# Designing a minibinder against a Campylobacter DUF2249 protein

Target, a DUF2249 domain-containing protein from Campylobacter: MDFFTDWQEFDAAGATVKFYKKSQGGVEYIGFDSRKCVPPEPMVNALVALNFVKDETKKVVMVNHKFPMGLIPKIESKFDIAREDLDGDAVKLTISLKPGAVNEGFDTDAKCHG

Starting minibinder, 76 residues: SLFEKKQKEYGIKALEFLGERIIYIPDGEKGLLIIELFTRKLDTGREYVYVVEIENVKKSDIEKEYEKVIIEFLSQ

Computed backbone of the complex, before any changes:
Amino acid sequence: MDFFTDWQEFDAAGATVKFYKKSQGGVEYIGFDSRKCVPPEPMVNALVALNFVKDETKKVVMVNHKFPMGLIPKIESKFDIAREDLDGDAVKLTISLKPGAVNEGFDTDAKCHG
Amino acid sequence: SLFEKKQKEYGIKALEFLGERIIYIPDGEKGLLIIELFTRKLDTGREYVYVVEIENVKKSDIEKEYEKVIIEFLSQ
Repeated sequence: MDFFTDWQEFDAAGATVKFYKKSQGGVEYIGFDSRKCVPPEPMVNALVALNFVKDETKKVVMVNHKFPMGLIPKIESKFDIAREDLDGDAVKLTISLKPGAVNEGFDTDAKCHG
Repeated sequence: SLFEKKQKEYGIKALEFLGERIIYIPDGEKGLLIIELFTRKLDTGREYVYVVEIENVKKSDIEKEYEKVIIEFLSQ
């Protein structure tokens, strides 16, 4: 299932998958699909996406092959996570900044050695 | 290795473990623990370094913290 069919594609520095964006109701959603990824890719992509989220006008949509338990402790203090279960173990998460929280950013350098 | 044992338990086959680096910087009874996991995605050959820094770690707890980092890494 393609979750981003009508969204605008874009490349984000540090991402390992294509990113998508769509504005709706005054909010720009930044989406990506990590279902075919392996660690640490889902984490890398999530943190790259969340670096765009500095206030209530942006949110992240993450589609993953399972609920990313390793990500949650890193972000739950500052972000609200809305979970939608998909087929199998897959999930769709909508991640937004908590009211009054300040997102100082994440180190998203996946160190790639060739 | 502990990583490869856990990786097998999680059923992740498209990933190759290349090794780890563990750095402990003591500050009295506790210290800064830096853990780096080196991996390769088999289908692309792309290599990653996953870095975790943990403050206020007793030297005796290093192995316990290392296992937690492996689980965190594999639970994405």

The site centers on a hydrophobic target loop, Val38, Pro39 and Pro40, which leads into a helix bearing Glu41, Pro42 and Met43. It also takes in the target segment from Lys66 to Lys74 and the strand around Lys111.

In the starting design, binder Ile12 and Phe73 rest on the proline loop, while binder Lys41 and Tyr48 both engage target Glu41. Binder Val49 lies against target Lys111, and binder Tyr50 against target Met43. The binder's C-terminal residues follow the target's Lys66 to Lys74 segment, ending with Gln76 against the target prolines and Met43.

All structures and binding changes here are computed predictions, with nothing measured in the lab. Each mutant is made from the best design so far, called the parent sequence, and all mutations are in the binder.

## 1. E47N/E72H

Against the parent sequence, the E47N/E72H mutant loses heavily on predicted affinity. Binder Glu47, in strand 3, only grazes target Lys111 and His113, whereas Glu72, in helix 2, rests on target Gly70 and forms a salt bridge with target Lys74. The mutant cannot be placed reliably on the target. A mostly neutral histidine would give up the salt bridge, but either mutation could be responsible.

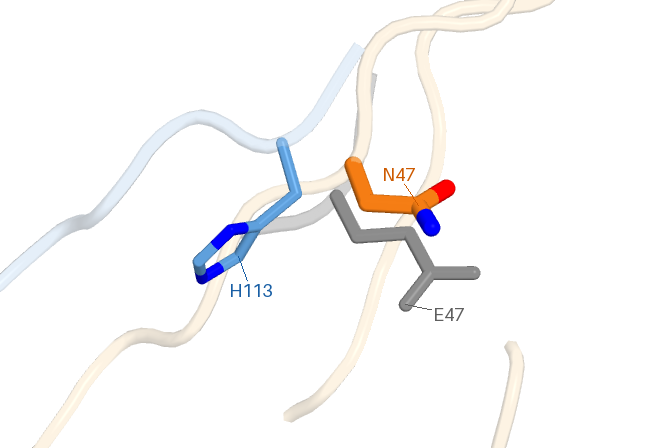
E47N near target His113, with the old side chain in gray, the new one in orange and the target in blue. Here and below, any dashes link polar atoms that lie close in one sampled model; the text follows the consensus of the predictions, so the two can differ.

## 2. E63P/Q76N

Computationally, the binder carrying E63P/Q76N binds far less favorably than the parent sequence. Binder Glu63 has no lasting target contact, but it sits in helix 2, which a proline could disrupt. Binder Gln76 nestles against target Pro39, Pro40, Pro42 and Met43 and hydrogen-bonds to the Met43 backbone. Asparagine, one methylene shorter, may not reach as far. No dependable complex emerges to separate these explanations.

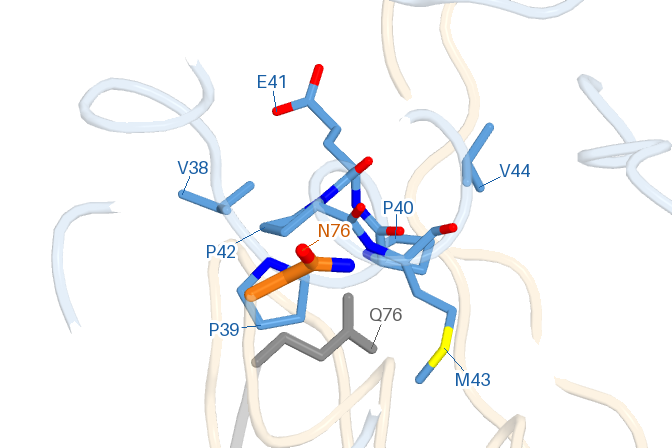
Q76N laid onto the parent's pose, with target residues Val38 through Val44.

## 3. A14S/Q76N

Incorporating A14S/Q76N is predicted to reduce affinity. Binder Ala14, in a loop, only brushes target Val38, while Gln76 has the extensive contacts just described. The mutant's position on the target is uncertain. A second loss involving Q76N, this time without a new proline, casts suspicion on the shortened side chain, although neither mutant isolates it.

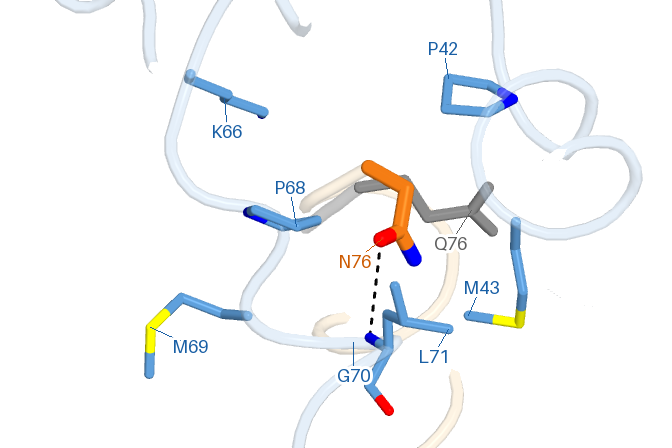
Q76N with target Pro42, Met43, Lys66 and Pro68 through Leu71.

## 4. Y48H/F73I

Against the parent sequence, Y48H/F73I loses by a wide margin on computed affinity. Binder Tyr48, in strand 3, lies against target Pro40 and Glu41 and hydrogen-bonds to the latter. Binder Phe73, in helix 2, covers target Pro39 and Pro40. Aromatic faces pair well with proline rings, so shrinking one ring and removing the other may explain why no convincing bound arrangement appears.

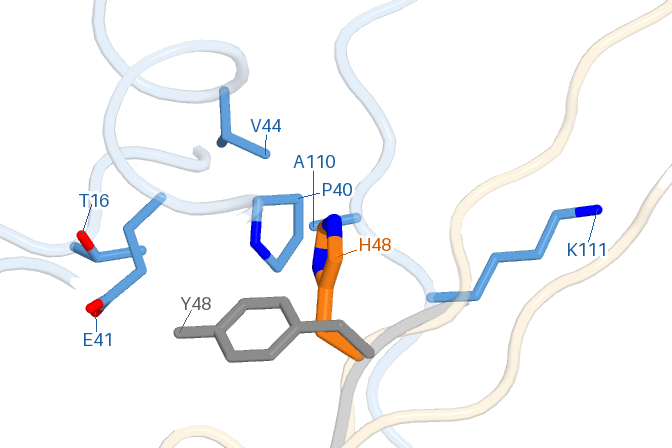
Y48H superimposed on the parent's pose, with target Thr16, Pro40, Glu41, Val44, Ala110 and Lys111.

## 5. A14L/F73L

The binder carrying A14L/F73L is modelled to bind less favorably than the parent sequence. Leucine adds bulk at binder position 14, beside target Val38, and removes the ring that position 73 lays on target Pro39 and Pro40. Hydrophobicity alone may be insufficient there, but the mutations are paired and the new contacts are unresolved. The starting design remains the parent.

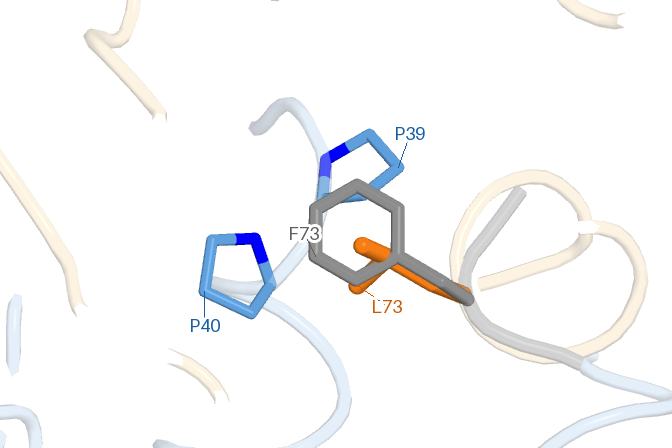
F73L laid onto the parent's pose beside target Pro39 and Pro40.

## 6. E47V/S75D

Incorporating E47V/S75D is expected to boost affinity. In the binder's C-terminal loop, Asp75 keeps serine's backbone hydrogen bonding with target Met69 and Gly70 and its contact with Met69. It also adds a salt bridge to target Lys66, although that lysine loses its hydrogen bond to the backbone of binder Leu74. Binder Val47 makes no persistent contact where glutamate skimmed target Lys111 and His113.

The new charge pair is a plausible source of the gain, though valine's preference for strands could also help. Both mutations are carried forward.

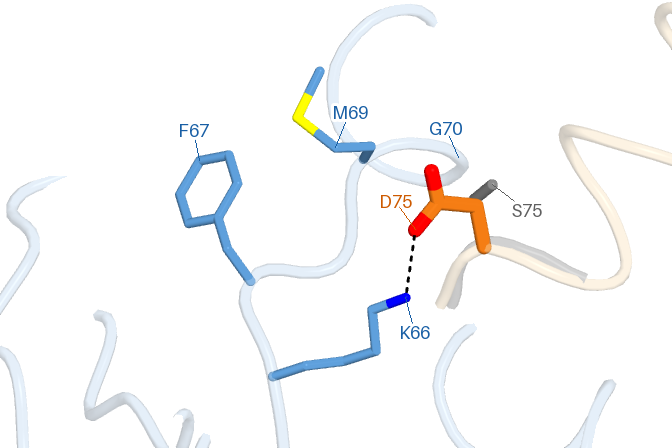
S75D with target Lys66, Phe67, Met69 and Gly70.

## 7. L15F

Against the new parent sequence, L15F loses on predicted affinity. Binder Leu15, in strand 1, lightly touches target Val38 and Pro39. Phenylalanine settles onto Pro39, and binder Gln76 gains a backbone hydrogen bond to target Asn64. These added contacts do not explain the loss, and Leu15 stays.

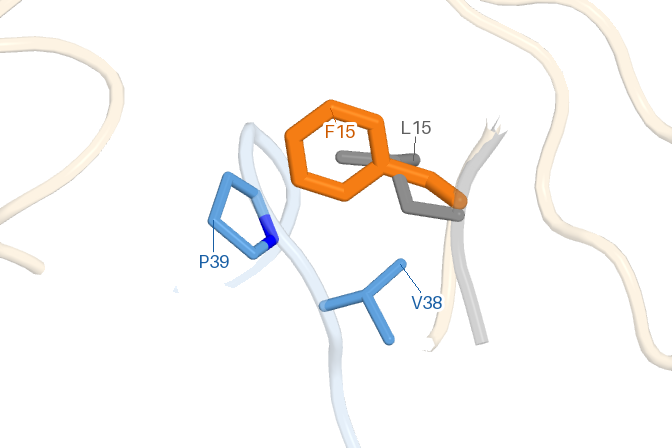
L15F beside target Val38 and Pro39.

## 8. K41N

Computationally, the binder carrying K41N binds far more favorably than the parent sequence. Binder Lys41, in strand 2, lies against target Val38 and Glu41 and forms a salt bridge with the glutamate. Asparagine replaces these contacts with a hydrogen bond to the same glutamate.

The gain belongs to this mutation alone, so a salt bridge is not automatically the best way to meet an acidic residue. A short amide may fit the space better, and it has less flexibility to lose on binding. K41N joins the parent sequence.

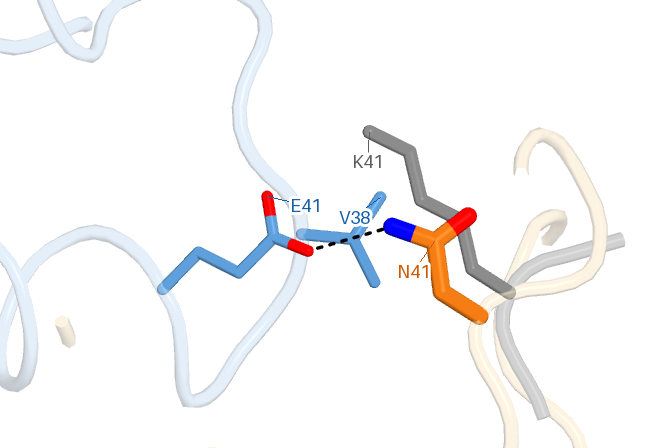
K41N beside target Val38 and Glu41.

## 9. N41M/V47W

Incorporating N41M/V47W is predicted to reduce affinity sharply. Methionine cannot donate the side-chain hydrogen bond that binder Asn41 gives target Glu41. Tryptophan puts a large ring where binder Val47, in the current parent, just reaches target Lys111. Lost hydrogen bonding and crowding are both possible causes, but the mutant has no well-defined placement to inspect.

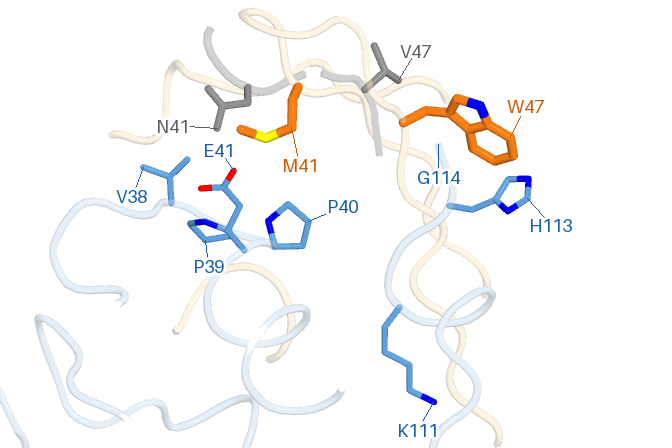
N41M/V47W with target Val38 through Glu41, Lys111, His113 and Gly114.

## 10. L15K/T39G

Against the parent sequence, L15K/T39G falls far behind on modelled affinity. Binder Leu15 now rests on target Val38, and binder Thr39, in strand 2, grazes target Pro40. Lysine brings a charge to a hydrophobic contact, and glycine tends to destabilize strands. Either could account for the loss, and the mutant yields no trustworthy complex.

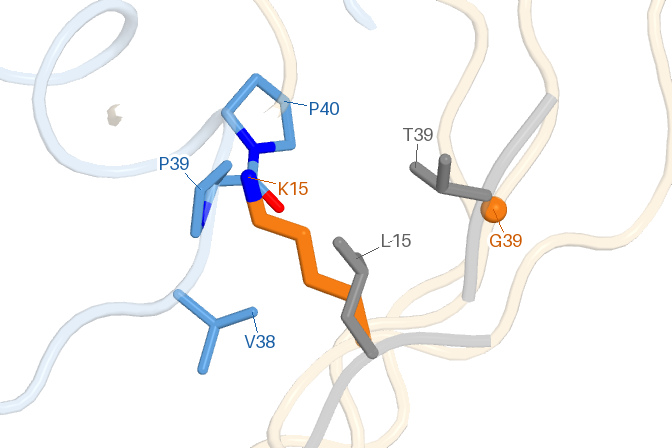
L15K/T39G superimposed on the parent's pose, with target Val38, Pro39 and Pro40.

## 11. R46H

Computationally, the binder carrying R46H binds comparably to the parent sequence. Binder Arg46, in strand 3, has only a glancing contact with target Thr16, and histidine makes no consistent contact. The arginine therefore seems to contribute little to this interface. With no gain, the parent is unchanged.

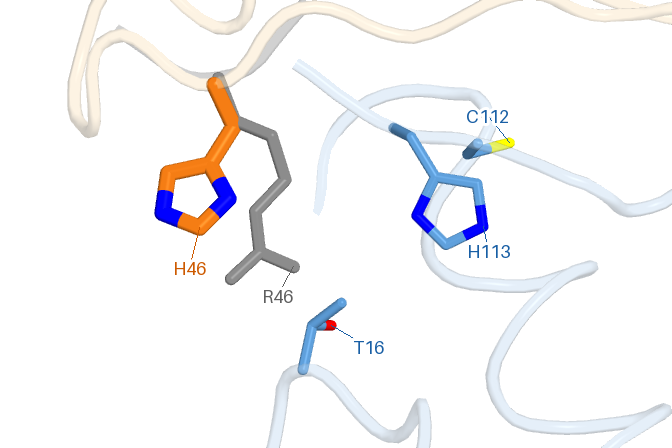
R46H with target Thr16, Cys112 and His113.

## 12. V47L

Incorporating V47L is expected to leave affinity about the same. Where binder Val47 skims target Lys111, leucine lies against target His113 and makes a backbone-to-backbone hydrogen bond with it. The contacts do not show why this closer engagement brings no benefit. Val47 is retained.

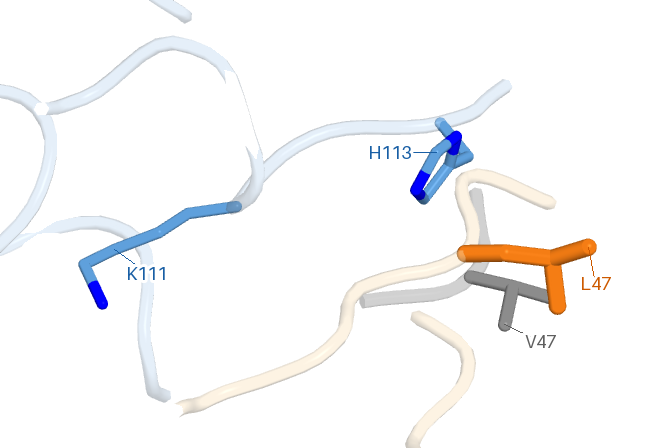
V47L beside target Lys111 and His113.

## 13. R46E/F73I

Against the parent sequence, R46E/F73I loses heavily on predicted affinity. Binder position 46 trades a faint contact with target Thr16 for faint ones with Cys112 and His113. Binder Ile73 still meets target Pro40 but loses Pro39. New contacts from binder Leu15 to target Pro39 and from binder Tyr48 to target Thr16 do not compensate. Poorer coverage of the prolines by position 73 is a likely cause, although the charge reversal at 46 may contribute.

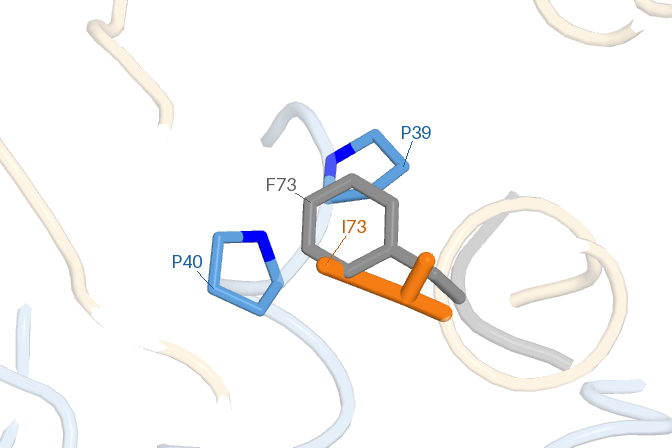
F73I beside target Pro39 and Pro40.

## 14. F73R/L74F

The binder carrying F73R/L74F is computed to bind much less favorably than the parent sequence. Arginine puts a flexible, charged chain where binder Phe73 covers target Pro39 and Pro40, probably a poor match for that nonpolar surface. Its helix 2 neighbor Leu74 has only marginal contact with target Pro39, and an aromatic ring there does not rescue the design. The mutant's binding geometry is unresolved.

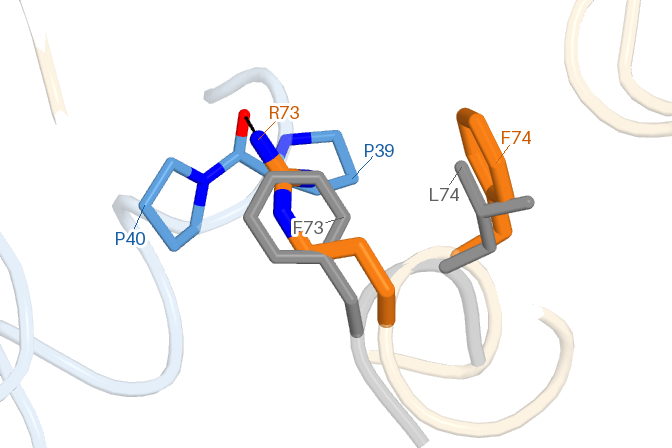
F73R/L74F with target Pro39 and Pro40.

## 15. A14S/Y48W

Incorporating A14S/Y48W is predicted to boost affinity. Binder Trp48 preserves tyrosine's contacts with target Pro40 and Glu41, including a hydrogen bond to Glu41, and extends to target Thr16, Val44 and Cys112. The indole offers a broader nonpolar face while still carrying a hydrogen-bond donor.

Binder Ser14 brushes target Val38 just as alanine does. The contacts thus suggest that tryptophan drives the gain, though it is not tested alone. Both mutations enter the parent sequence.

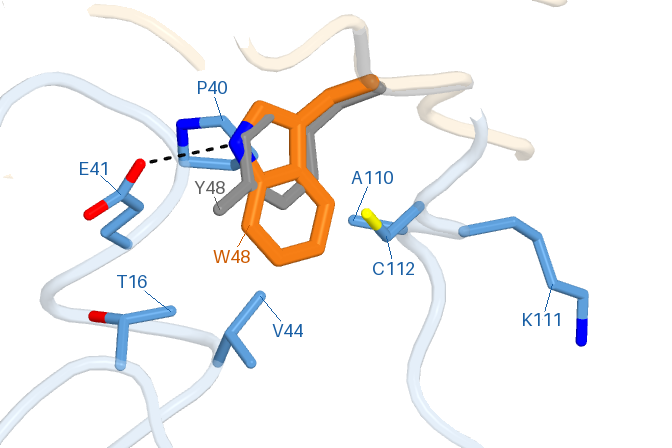
Y48W with target Thr16, Pro40, Glu41, Val44 and Ala110 through Cys112.

## 16. F73H/Q76T

Against the parent sequence, F73H/Q76T suffers a large loss of computed affinity. Binder His73 still covers target Pro39 and Pro40, though with a smaller, more polar ring. Binder Thr76 keeps target Pro42 and Met43 but loses Pro39, Pro40 and the hydrogen bond to the Met43 backbone. Its own backbone bonds to target Asn64, where the parent's bonds to His65. Binder Trp48 also loses target Val44. Both mutations plausibly loosen the fit around the prolines.

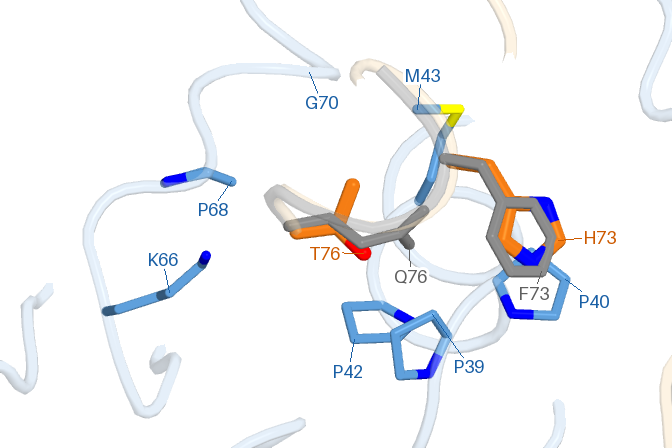
F73H/Q76T with target Pro39, Pro40, Pro42, Met43, Lys66, Pro68 and Gly70.

## 17. D75S/Q76N

Computationally, the binder carrying D75S/Q76N binds less favorably than the parent sequence. Binder Ser75 retains the contacts with target Met69 and Gly70 but gives up the salt bridge to Lys66. Binder Asn76 still touches target Met43, yet leaves Pro39, Pro40 and Pro42 for Pro68 and Gly70. Its hydrogen bonds move to the backbone of target Gly70 and Leu71, and binder Leu15 loses target Val38. The shorter amide appears unable to fill glutamine's place, though the missing charge pair may matter too.

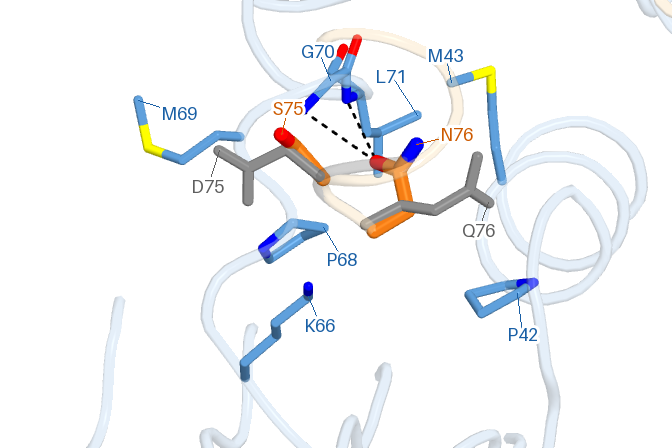
D75S/Q76N with target Pro42, Met43, Lys66 and Pro68 through Leu71.

## 18. Y10E/N41I

Incorporating Y10E/N41I is expected to reduce affinity greatly. Binder Tyr10, in helix 1, only grazes target Lys66. Binder Asn41 now rests on target Val38 as well as hydrogen-bonding to target Glu41, a bond that isoleucine's side chain cannot make. As with N41M/V47W, no reliable complex is predicted. This fits a need for a polar group at position 41, although both mutants carry a second change.

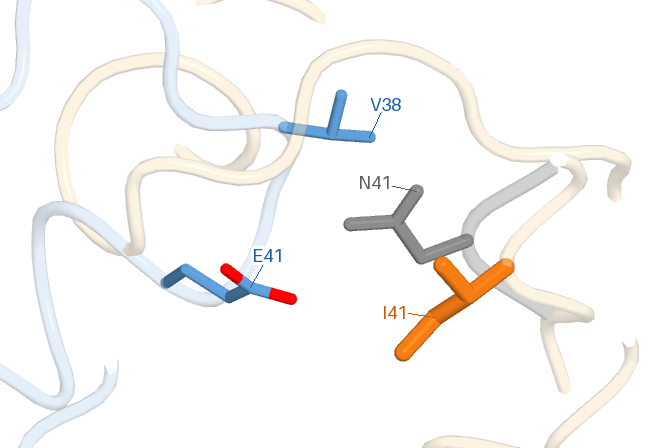
N41I laid onto the parent's pose beside target Val38 and Glu41.

## 19. F73V

Against the parent sequence, F73V loses by a wide margin on predicted affinity. Binder Phe73 covers target Pro39 and Pro40, whereas valine scarcely reaches Pro39. A new salt bridge from binder Arg46 to target Glu41 and a backbone hydrogen bond from binder Gln76 to target Asn64 do not make up the difference. This mutant isolates position 73 and supports the inference that the prolines need a broad, nonpolar ring against them. Phe73 stays.

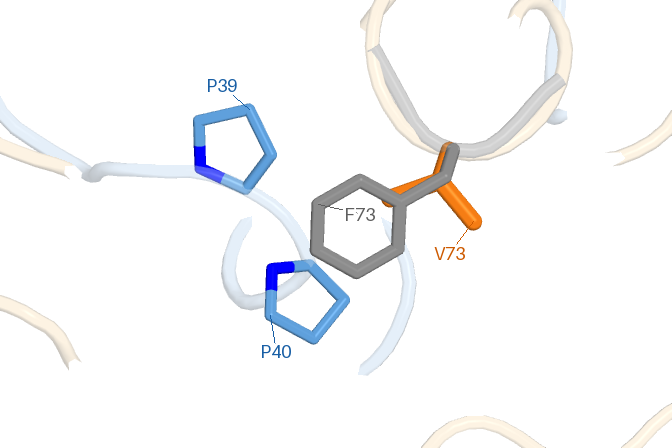
F73V beside target Pro39 and Pro40.

## The resulting design and what the target favors

The best design is mutant 15, which carries A14S/K41N/E47V/Y48W/S75D relative to the start. Its interface is modelled with confidence, and its predicted binding is far better than the starting design's.

Final sequence: SLFEKKQKEYGIKSLEFLGERIIYIPDGEKGLLIIELFTRNLDTGRVWVYVVEIENVKKSDIEKEYEKVIIEFLDQ

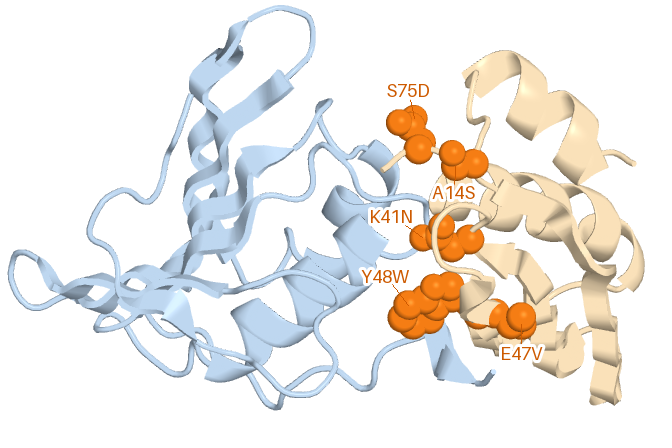
The final complex, with the target in pale blue, the binder in pale orange and the side chains that differ from the start as orange spheres.

The predictions favor a binder that covers the target's Val38 to Pro40 loop with nonpolar side chains and places hydrogen bonds around it. Phenylalanine is preferred at binder position 73, over target Pro39 and Pro40. Position 48 appears to suit a large aromatic with a donor, such as tryptophan, and position 41 a short, neutral amide, both bonding to target Glu41. At the binder's C-terminus, the favored combination is an aspartate at 75 facing target Lys66 and a glutamine at 76 long enough to reach the target Met43 backbone. Binder Ile12, Leu15, Val49, Tyr50 and Glu72 supply the surrounding contacts.

The predictions argue most directly against shrinking binder Phe73 to valine, enlarging Leu15 to phenylalanine or keeping lysine at 41. Paired mutations also caution against other replacements of Phe73, a shorter residue at 76 and a hydrophobic one at 41. Binder positions 46 and 47 tolerate histidine and leucine respectively, without gain. Extra contacts at the edge of the site are not predicted to make up for a poorer fit on the target's prolines.